The binder covers a surface of a glutathione S-transferase family protein from Gammaproteobacteria, where a loop carrying a phenylalanine and adjacent prolines lies among helices bearing hydrophobic, polar and charged side chains.

Target sequence: MKLFTFPPAPNPLRVSYFLKYKGLEIETEIIDLKEKQQFNDEYLAINPNATVPALLLDDNTLLTDSIAICTYLERKHPEKPLFGQNDEEYAHVIGWCHKLYVEGFSAVAEVLRNGSEFFADRALPGLTPIKQLPALVERGQTRIGVFWTMLDNHLSAREFVAASSFSQADIDAYAICQFASWVKASIPPECENLRRWYQQVAAILD

Starting design, a 67-residue minibinder: SERARQDAEVEELLDEIMAEDRKGTPKEFAFIPLYELAMGVFFSQNPDGDYDAEIAELKARLADLRR

This is the structural model for those sequences.
Amino acid sequence: MKLFTFPPAPNPLRVSYFLKYKGLEIETEIIDLKEKQQFNDEYLAINPNATVPALLLDDNTLLTDSIAICTYLERKHPEKPLFGQNDEEYAHVIGWCHKLYVEGFSAVAEVLRNGSEFFADRALPGLTPIKQLPALVERGQTRIGVFWTMLDNHLSAREFVAASSFSQADIDAYAICQFASWVKASIPPECENLRRWYQQVAAILD
Amino acid sequence: SERARQDAEVEELLDEIMAEDRKGTPKEFAFIPLYELAMGVFFSQNPDGDYDAEIAELKARLADLRR
Repeated sequence: MKLFTFPPAPNPLRVSYFLKYKGLEIETEIIDLKEKQQFNDEYLAINPNATVPALLLDDNTLLTDSIAICTYLERKHPEKPLFGQNDEEYAHVIGWCHKLYVEGFSAVAEVLRNGSEFFADRALPGLTPIKQLPALVERGQTRIGVFWTMLDNHLSAREFVAASSFSQADIDAYAICQFASWVKASIPPECENLRRWYQQVAAILD
Repeated sequence: SERARQDAEVEELLDEIMAEDRKGTPKEFAFIPLYELAMGVFFSQNPDGDYDAEIAELKARLADLRR
């Protein structure tokens, strides 16, 4: 199998942290998003969605979402589980990964993709030109603030985001915190639970 | 412009950082803080921003990782 990735980007990072935690190595090829290589004919022949990360399996099945890649690899490598230890915890991890994507990743992306000239006519991922809406920069900044408060409150009585142990939901939330730095947003000092959790995850993934 | 020079310099540093990162473990995730800093400069929306300090930090950290 072969992983197509771009190391700086937040969705590839969700997979990179999964692999690091599991101690897994997979053959990788870099698709340089700053050079717009995701639109090269060679890559489009493999992934018509023009996205990273993408995992090409030996039977030519293509997995094009970080969560799809991570859940596939979790079933192949169940040791050091990242999706909980029972059906209820699995559901919580999947549900939180979805919530984090909608409320965290998309909030940061809203600021980034509507405010940077690099994303002119690419306000959303994919091949269809999508015009930027400058007002969404301010809304995105508000959404990031709401996200900090929500996650901080959630962590006030919890060690980890979704399960009793470290999970993909913690990886995803950690990647959101790092992605926020691209738009100069950081965890507020008053979010003490989120800041405590961040240091704990950093230590686990070191 | 000064900002255009800084943008070009960060793009070149990103290429160098990725080239070092691609050389493999054990340094694999030591590059994440460099990516955060570099991407913050690359996508900055402030046309009057001065990023010489960030660029200097990127260069210093990259040199440290090459040792």

At the start, the binder's first helix lies against target F6, P8, I30 and K34. Its second helix runs from target Y17 and K20, past Q178 and W182, to L112 and F118. Every structure here is predicted, and every binding outcome is inferred from those structures rather than measured. Each step mutates the working design, the best so far, and is compared with it.

## Step 1: E36->N

What happens when E36->N puts a shorter, neutral side chain in the second helix?

Prediction: E36->N ranks higher and becomes the working design. Glutamate hydrogen-bonds to target Q178, whereas asparagine bonds to and rests against both Q178 and W182. An amide can donate as well as accept hydrogen bonds, which probably suits these partners.

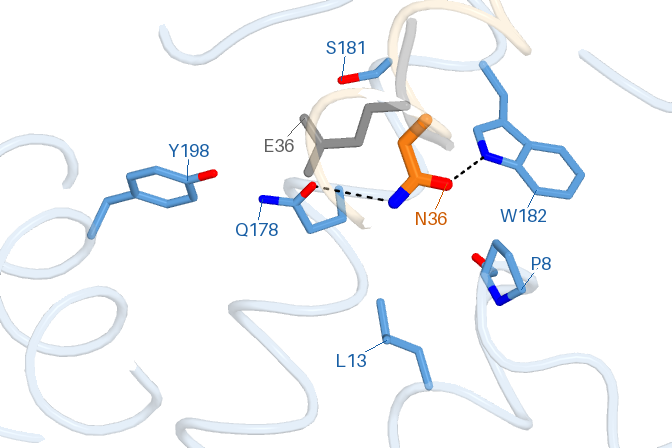
E36->N near target Q178 and W182, with the old side chain gray, the new one orange and target residues blue. Here and below, any dashes link polar atoms that lie close in one sampled model; the discussion ignores those that don't recur across predictions.

## Step 2: P33->R

How does P33->R, nearby in the same helix, compare?

Prediction: With P33->R, predicted binding is much stronger, and the mutation is kept. Proline touches target Q178; arginine retains that contact and reaches target D206 to form a salt bridge. Its length and positive charge likely account for the gain.

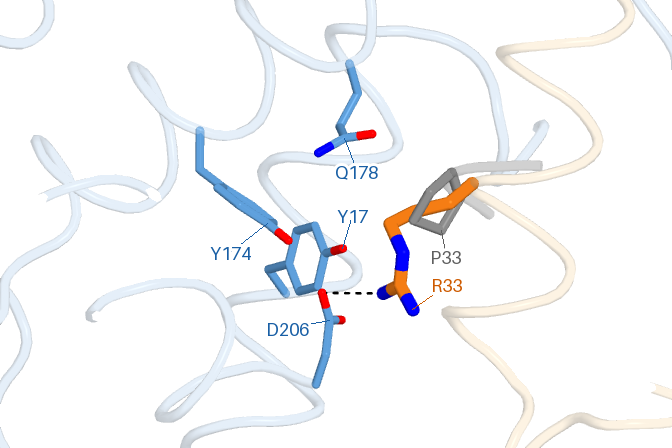
P33->R beside target Q178 and D206.

## Step 3: R33->N

What does R33->N, a short amide at this position, do?

Prediction: R33->N scores below the working design, so arginine stays. Asparagine only grazes target Y17 and Q178, and the salt bridge to target D206 disappears. This supports the idea that the position needs reach and charge beyond simple polarity.

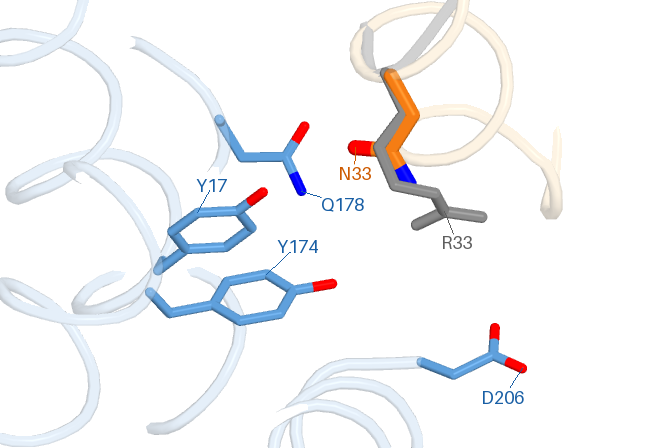
R33->N with target Y17, Q178 and D206.

## Step 4: Y35->V

How does Y35->V, exchanging a second-helix ring for a small branched side chain, fare?

Prediction: Y35->V ranks lower and is dropped. Tyrosine lies against target F6 and P8, while valine reaches only P8. Covering less of this hydrophobic loop is the likely cost.

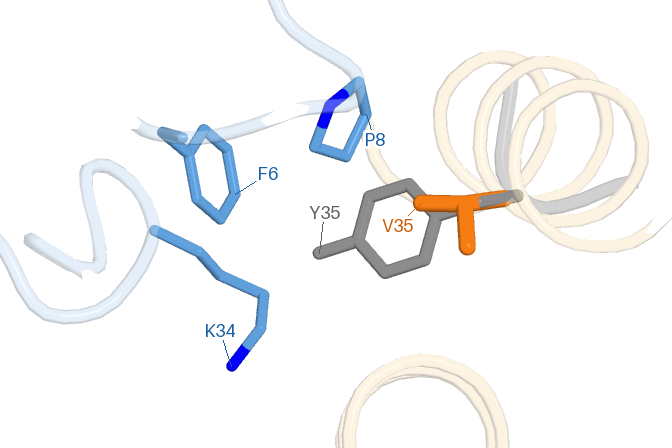
Y35->V next to target F6 and P8.

## Step 5: N36->V

What follows from N36->V, a nonpolar replacement of similar size?

Prediction: Predicted binding is much weaker with N36->V, and asparagine remains. In the working design, asparagine hydrogen-bonds to target W182 and the backbone of target P8. Valine contacts target P8, L13 and Q178, but bonds to W182 only through its own backbone. Hydrophobic contact apparently cannot replace the amide's hydrogen bonds.

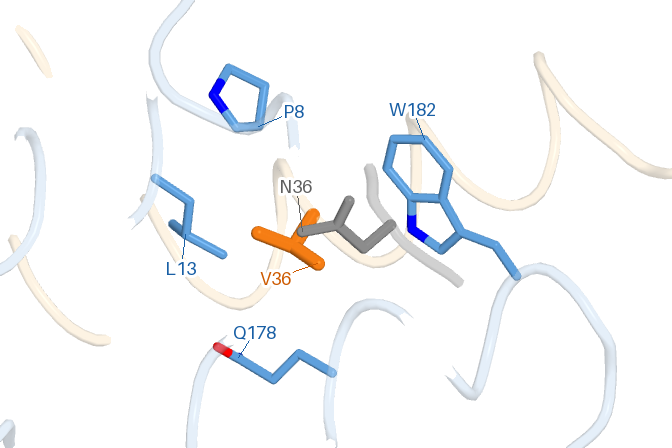
N36->V among target P8, L13, Q178 and W182.

## Step 6: N36->W/F42->Y/S44->E

How does N36->W/F42->Y/S44->E, in the second helix and the following loop, rank?

Prediction: The combination scores far below the working design and is discarded. W36 presses against target Q178, S181 and W182 but lacks asparagine's side-chain hydrogen bonds. Y42 keeps contact with target F118 and loses target K34, while E44 gains a salt bridge to target K184. Step 5 makes position 36 a plausible cause, though the mutations are not separated here.

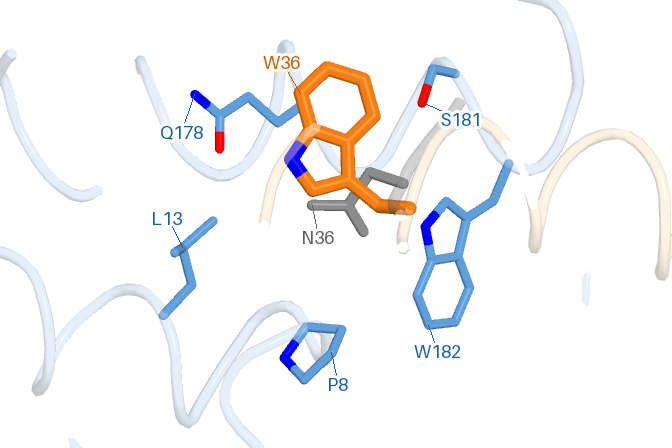
N36->W against target Q178, S181 and W182.

## Step 7: Y35->W/F42->D/Q45->N

What is the effect of Y35->W/F42->D/Q45->N, along the same helix and loop?

Prediction: Together these mutations rank lower, and none is kept. W35 adds target K34 and W182 to tyrosine's contacts, D42 trades phenylalanine's packing for a salt bridge to target K34, and N45 loses a faint contact with the target loop around S116. Binder L14 and D15 both let go of K34, so the new contacts may merely displace old ones. No single mutation can be blamed.

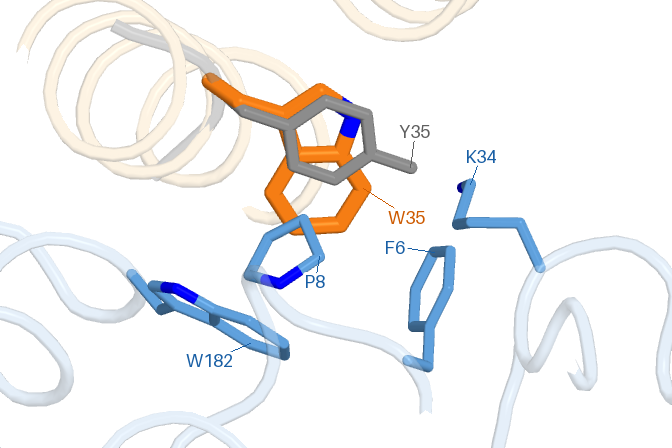
Y35->W with target F6, P8, K34 and W182.

## Step 8: F29->E

What happens when F29->E places an acid early in the second helix?

Prediction: F29->E weakens predicted binding and is set aside. Phenylalanine spreads across target L13, S16, Y17 and K20. Glutamate hydrogen-bonds to Y17 and pairs with K20 but leaves L13 and S16, and binder R33 loses its bridge to target D206. The ring seems to seat this end of the helix better than polar contacts can.

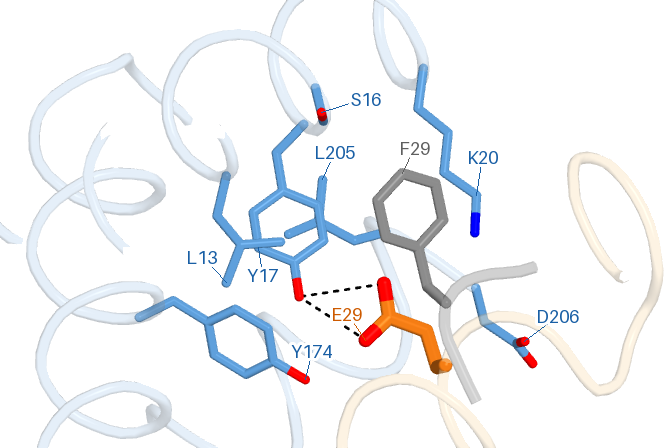
F29->E facing target L13, S16, Y17 and K20.

## Step 9: M18->W

Does M18->W, a bulkier residue in the first helix, shift the ranking?

Prediction: M18->W ranks about level with the working design, so methionine stays. Tryptophan keeps the contacts with target F6, P8 and I30 and adds P7. Methionine may already cover this patch adequately.

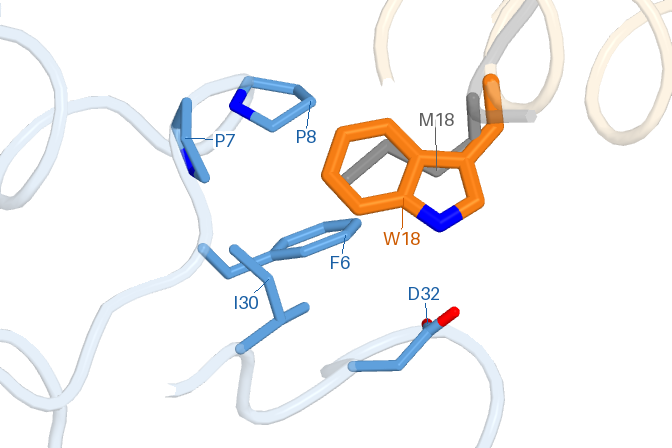
M18->W over target F6, P7, P8 and I30.

## Step 10: L14->F

What about L14->F, one helical turn earlier?

Prediction: L14->F leaves predicted binding essentially unchanged and is not adopted. Either side chain leans on target K34. That lysine switches its salt bridge from binder D15 to E11, while binder M18 loses some packing, so gains and losses may cancel.

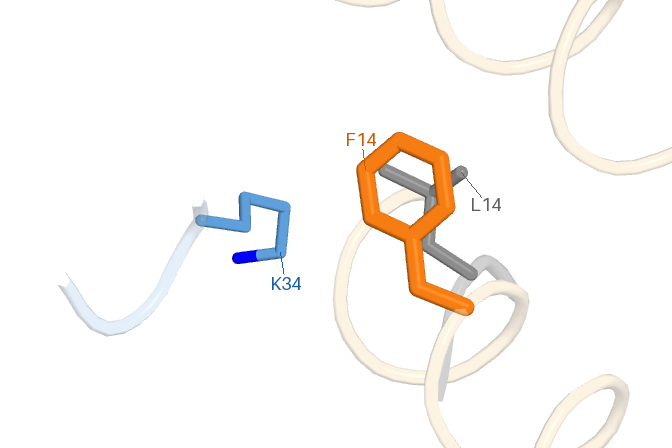
L14->F beside target K34.

## Step 11: D7->K/F43->N/G49->D

How does D7->K/F43->N/G49->D, spanning the first helix, second helix and a loop, compare?

Prediction: This set scores above the working design and is carried forward. Positions 7 and 49 previously have no stable target partners; now K7 forms a salt bridge with target E117, and D49 with target K184. N43 gives up phenylalanine's contacts with target F118 and F119 but hydrogen-bonds to target S116 and the backbone of W182. Each change could contribute, and the credit belongs to the set.

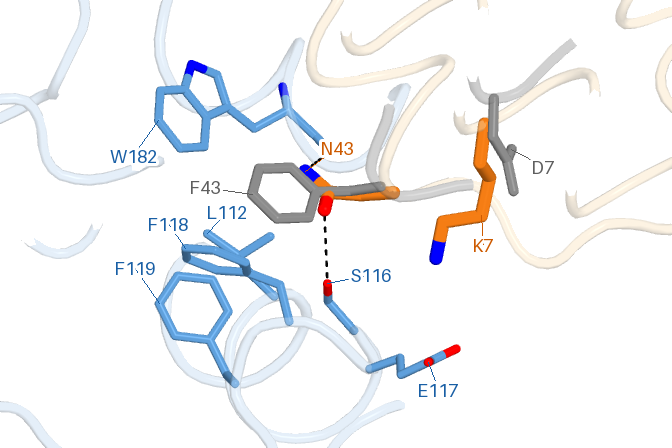
F43->N and D7->K near target S116, E117 and W182.

## Step 12: V41->W

What does V41->W, a large ring late in the second helix, bring?

Prediction: V41->W ranks lower, and valine is retained. Valine only brushes target K184, whereas tryptophan lies against it. Meanwhile K184 loses its contact with binder S44 and its salt bridge with E54 in the binder's third helix, and binder N43 loses its bond to target W182. The ring appears to crowd out more useful interactions.

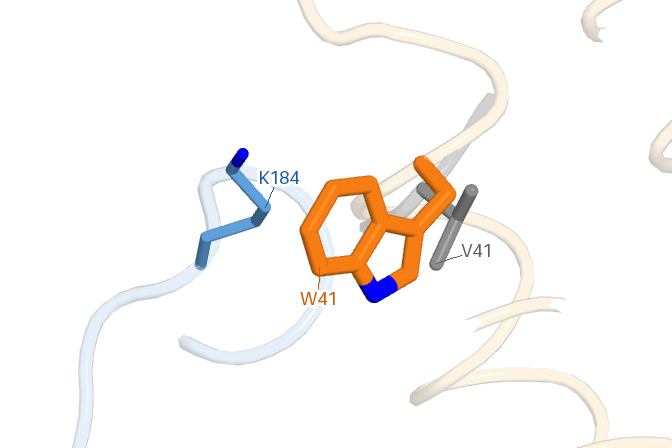
V41->W alongside target K184.

## Step 13: R33->I/N36->H/S44->F

Where does R33->I/N36->H/S44->F place the design?

Prediction: The variant ranks far lower and is rejected. The working design uses R33 to pair with target D206, N36 to hydrogen-bond with target W182, and S44 to touch target K184. The variant cannot be placed reliably on the target, so its contacts are unknown. Earlier steps suggest that losing R33 and N36 matters, but the cause remains uncertain.

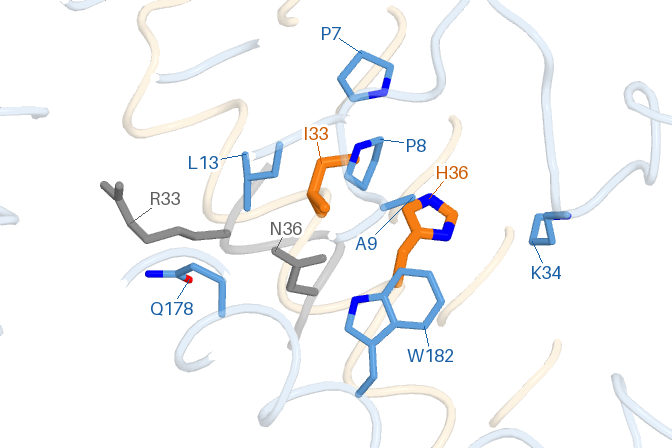
N36->H and R33->I near target P8, Q178 and W182, with the variant laid onto the earlier design's pose.

## Step 14: Y35->F

What happens when Y35->F removes the tyrosine hydroxyl?

Prediction: Y35->F scores about the same, and tyrosine stays. Both rings contact target F6 and P8. Taken with the valine in step 4, this suggests that the ring matters and the hydroxyl is dispensable.

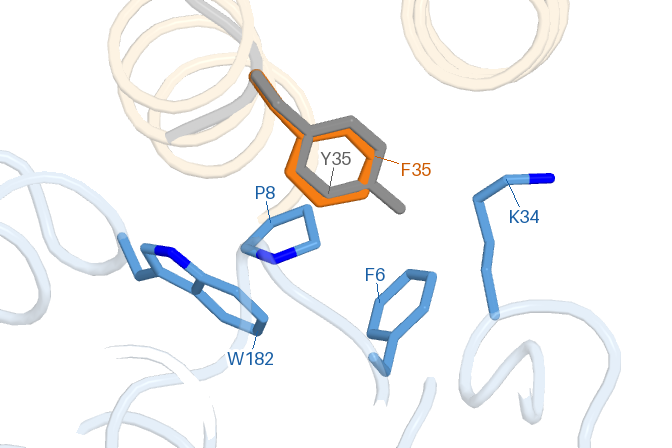
Y35->F against target F6 and P8.

## Step 15: N43->Y

How does N43->Y, making this position aromatic again, fare?

Prediction: Predicted binding is weaker with N43->Y, so asparagine is kept. Tyrosine touches target L112, S116, F118, F119 and W182, as phenylalanine does before step 11, but loses the hydrogen bonds to S116 and the W182 backbone. Those bonds seem worth more here than broader packing.

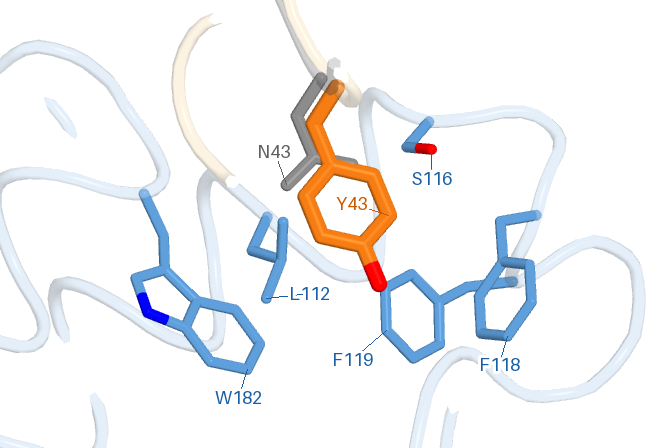
N43->Y among target L112, S116, F118, F119 and W182.

## Step 16: I32->K/F42->G/E54->G

What results from I32->K/F42->G/E54->G, in the second and third helices?

Prediction: These mutations score below the working design and are left out. Isoleucine contacts target P7, P8 and L13, of which lysine keeps only P7. G42 loses a glancing contact with target F118, and G54 loses the salt bridge to target K184. A charge on a hydrophobic patch, the missing bridge and glycine's tendency to loosen helices could all contribute.

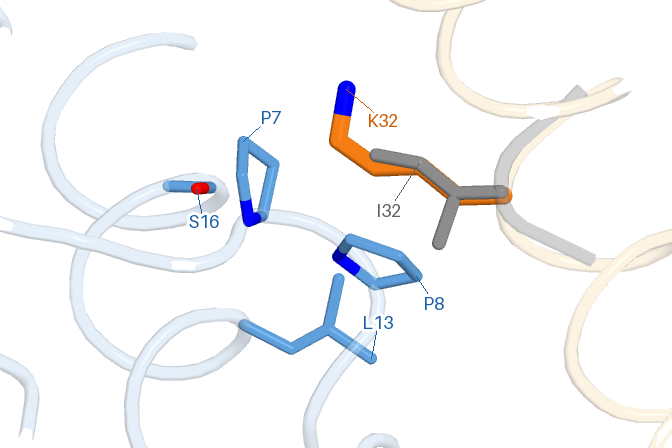
I32->K near target P7, P8 and L13.

## Step 17: D21->I

What does D21->I, replacing a first-helix acid with a hydrophobic residue, do?

Prediction: D21->I ranks higher and joins the working design. Aspartate has no lasting target contact, while isoleucine settles against target P7. Nearby, binder M18 and R22 gain contact with target I30, and R22 pairs with target D32. Covering the proline probably helps seat this stretch of helix.

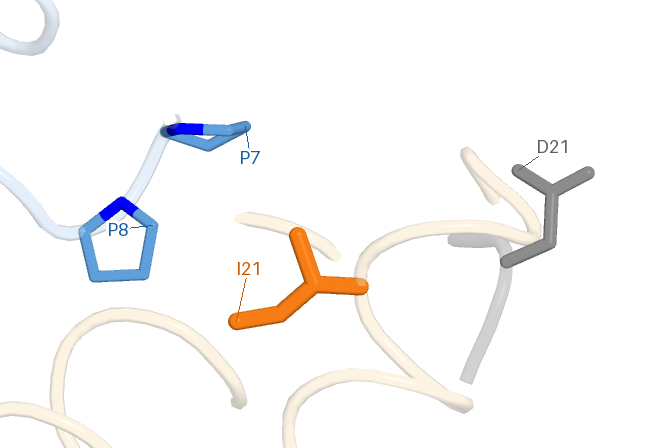
D21->I beside target P7 and P8, with the old binder laid onto the new pose.

## Step 18: T25->S

How does T25->S, in the loop after the first helix, compare?

Prediction: T25->S makes no clear difference to the ranking, and threonine remains. Neither residue holds a contact with the target, which probably explains why removing a methyl group matters so little.

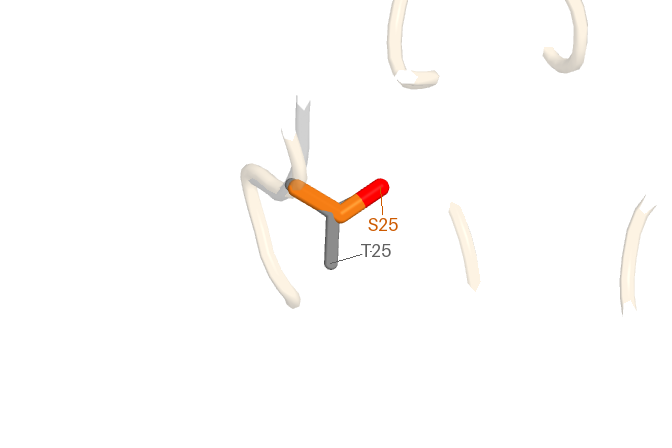
T25->S, with no target residue close enough to be drawn.

## What the predictions favor

The best design comes from step 17 and carries D7->K/D21->I/P33->R/E36->N/F43->N/G49->D. It ranks far higher than the start, and its interface is predicted with confidence.

Final sequence: SERARQKAEVEELLDEIMAEIRKGTPKEFAFIRLYNLAMGVFNSQNPDDDYDAEIAELKARLADLRR

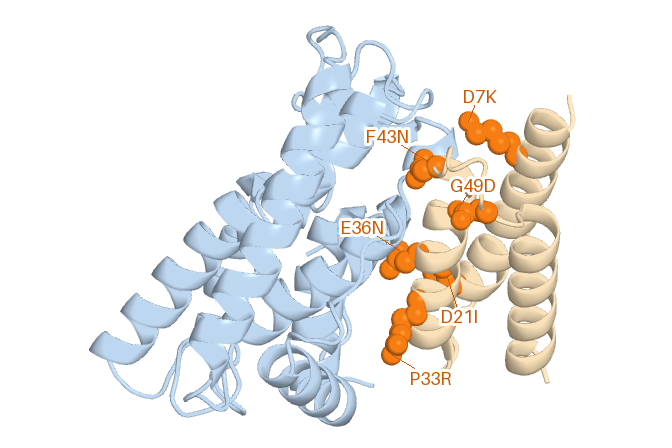
The whole final complex, with the target pale blue, the binder pale orange and side chains that differ from the start as orange spheres.

The predictions favor hydrophobic cover for the target's F6, P7 and P8 loop and the neighboring helix. On the binder, that means phenylalanine at 29, tyrosine or phenylalanine at 35, isoleucine at 21 and probably at 32. Larger rings at 14 and 18 bring no clear benefit.

Around target Q178 and W182, they favor specific polar side chains: arginine at binder position 33 to reach target D206, and asparagines at 36 and 43 to supply hydrogen bonds. Salt bridges from binder K7 to target E117, and from binder D49 and E54 to target K184, accompany the best design, although none is tested alone.

They disfavor an acid at binder position 29, a short side chain at 33, valine at 35 or 36, tryptophan at 41 and tyrosine at 43. Extra packing tends to rank lower on this target when it costs an existing hydrogen bond.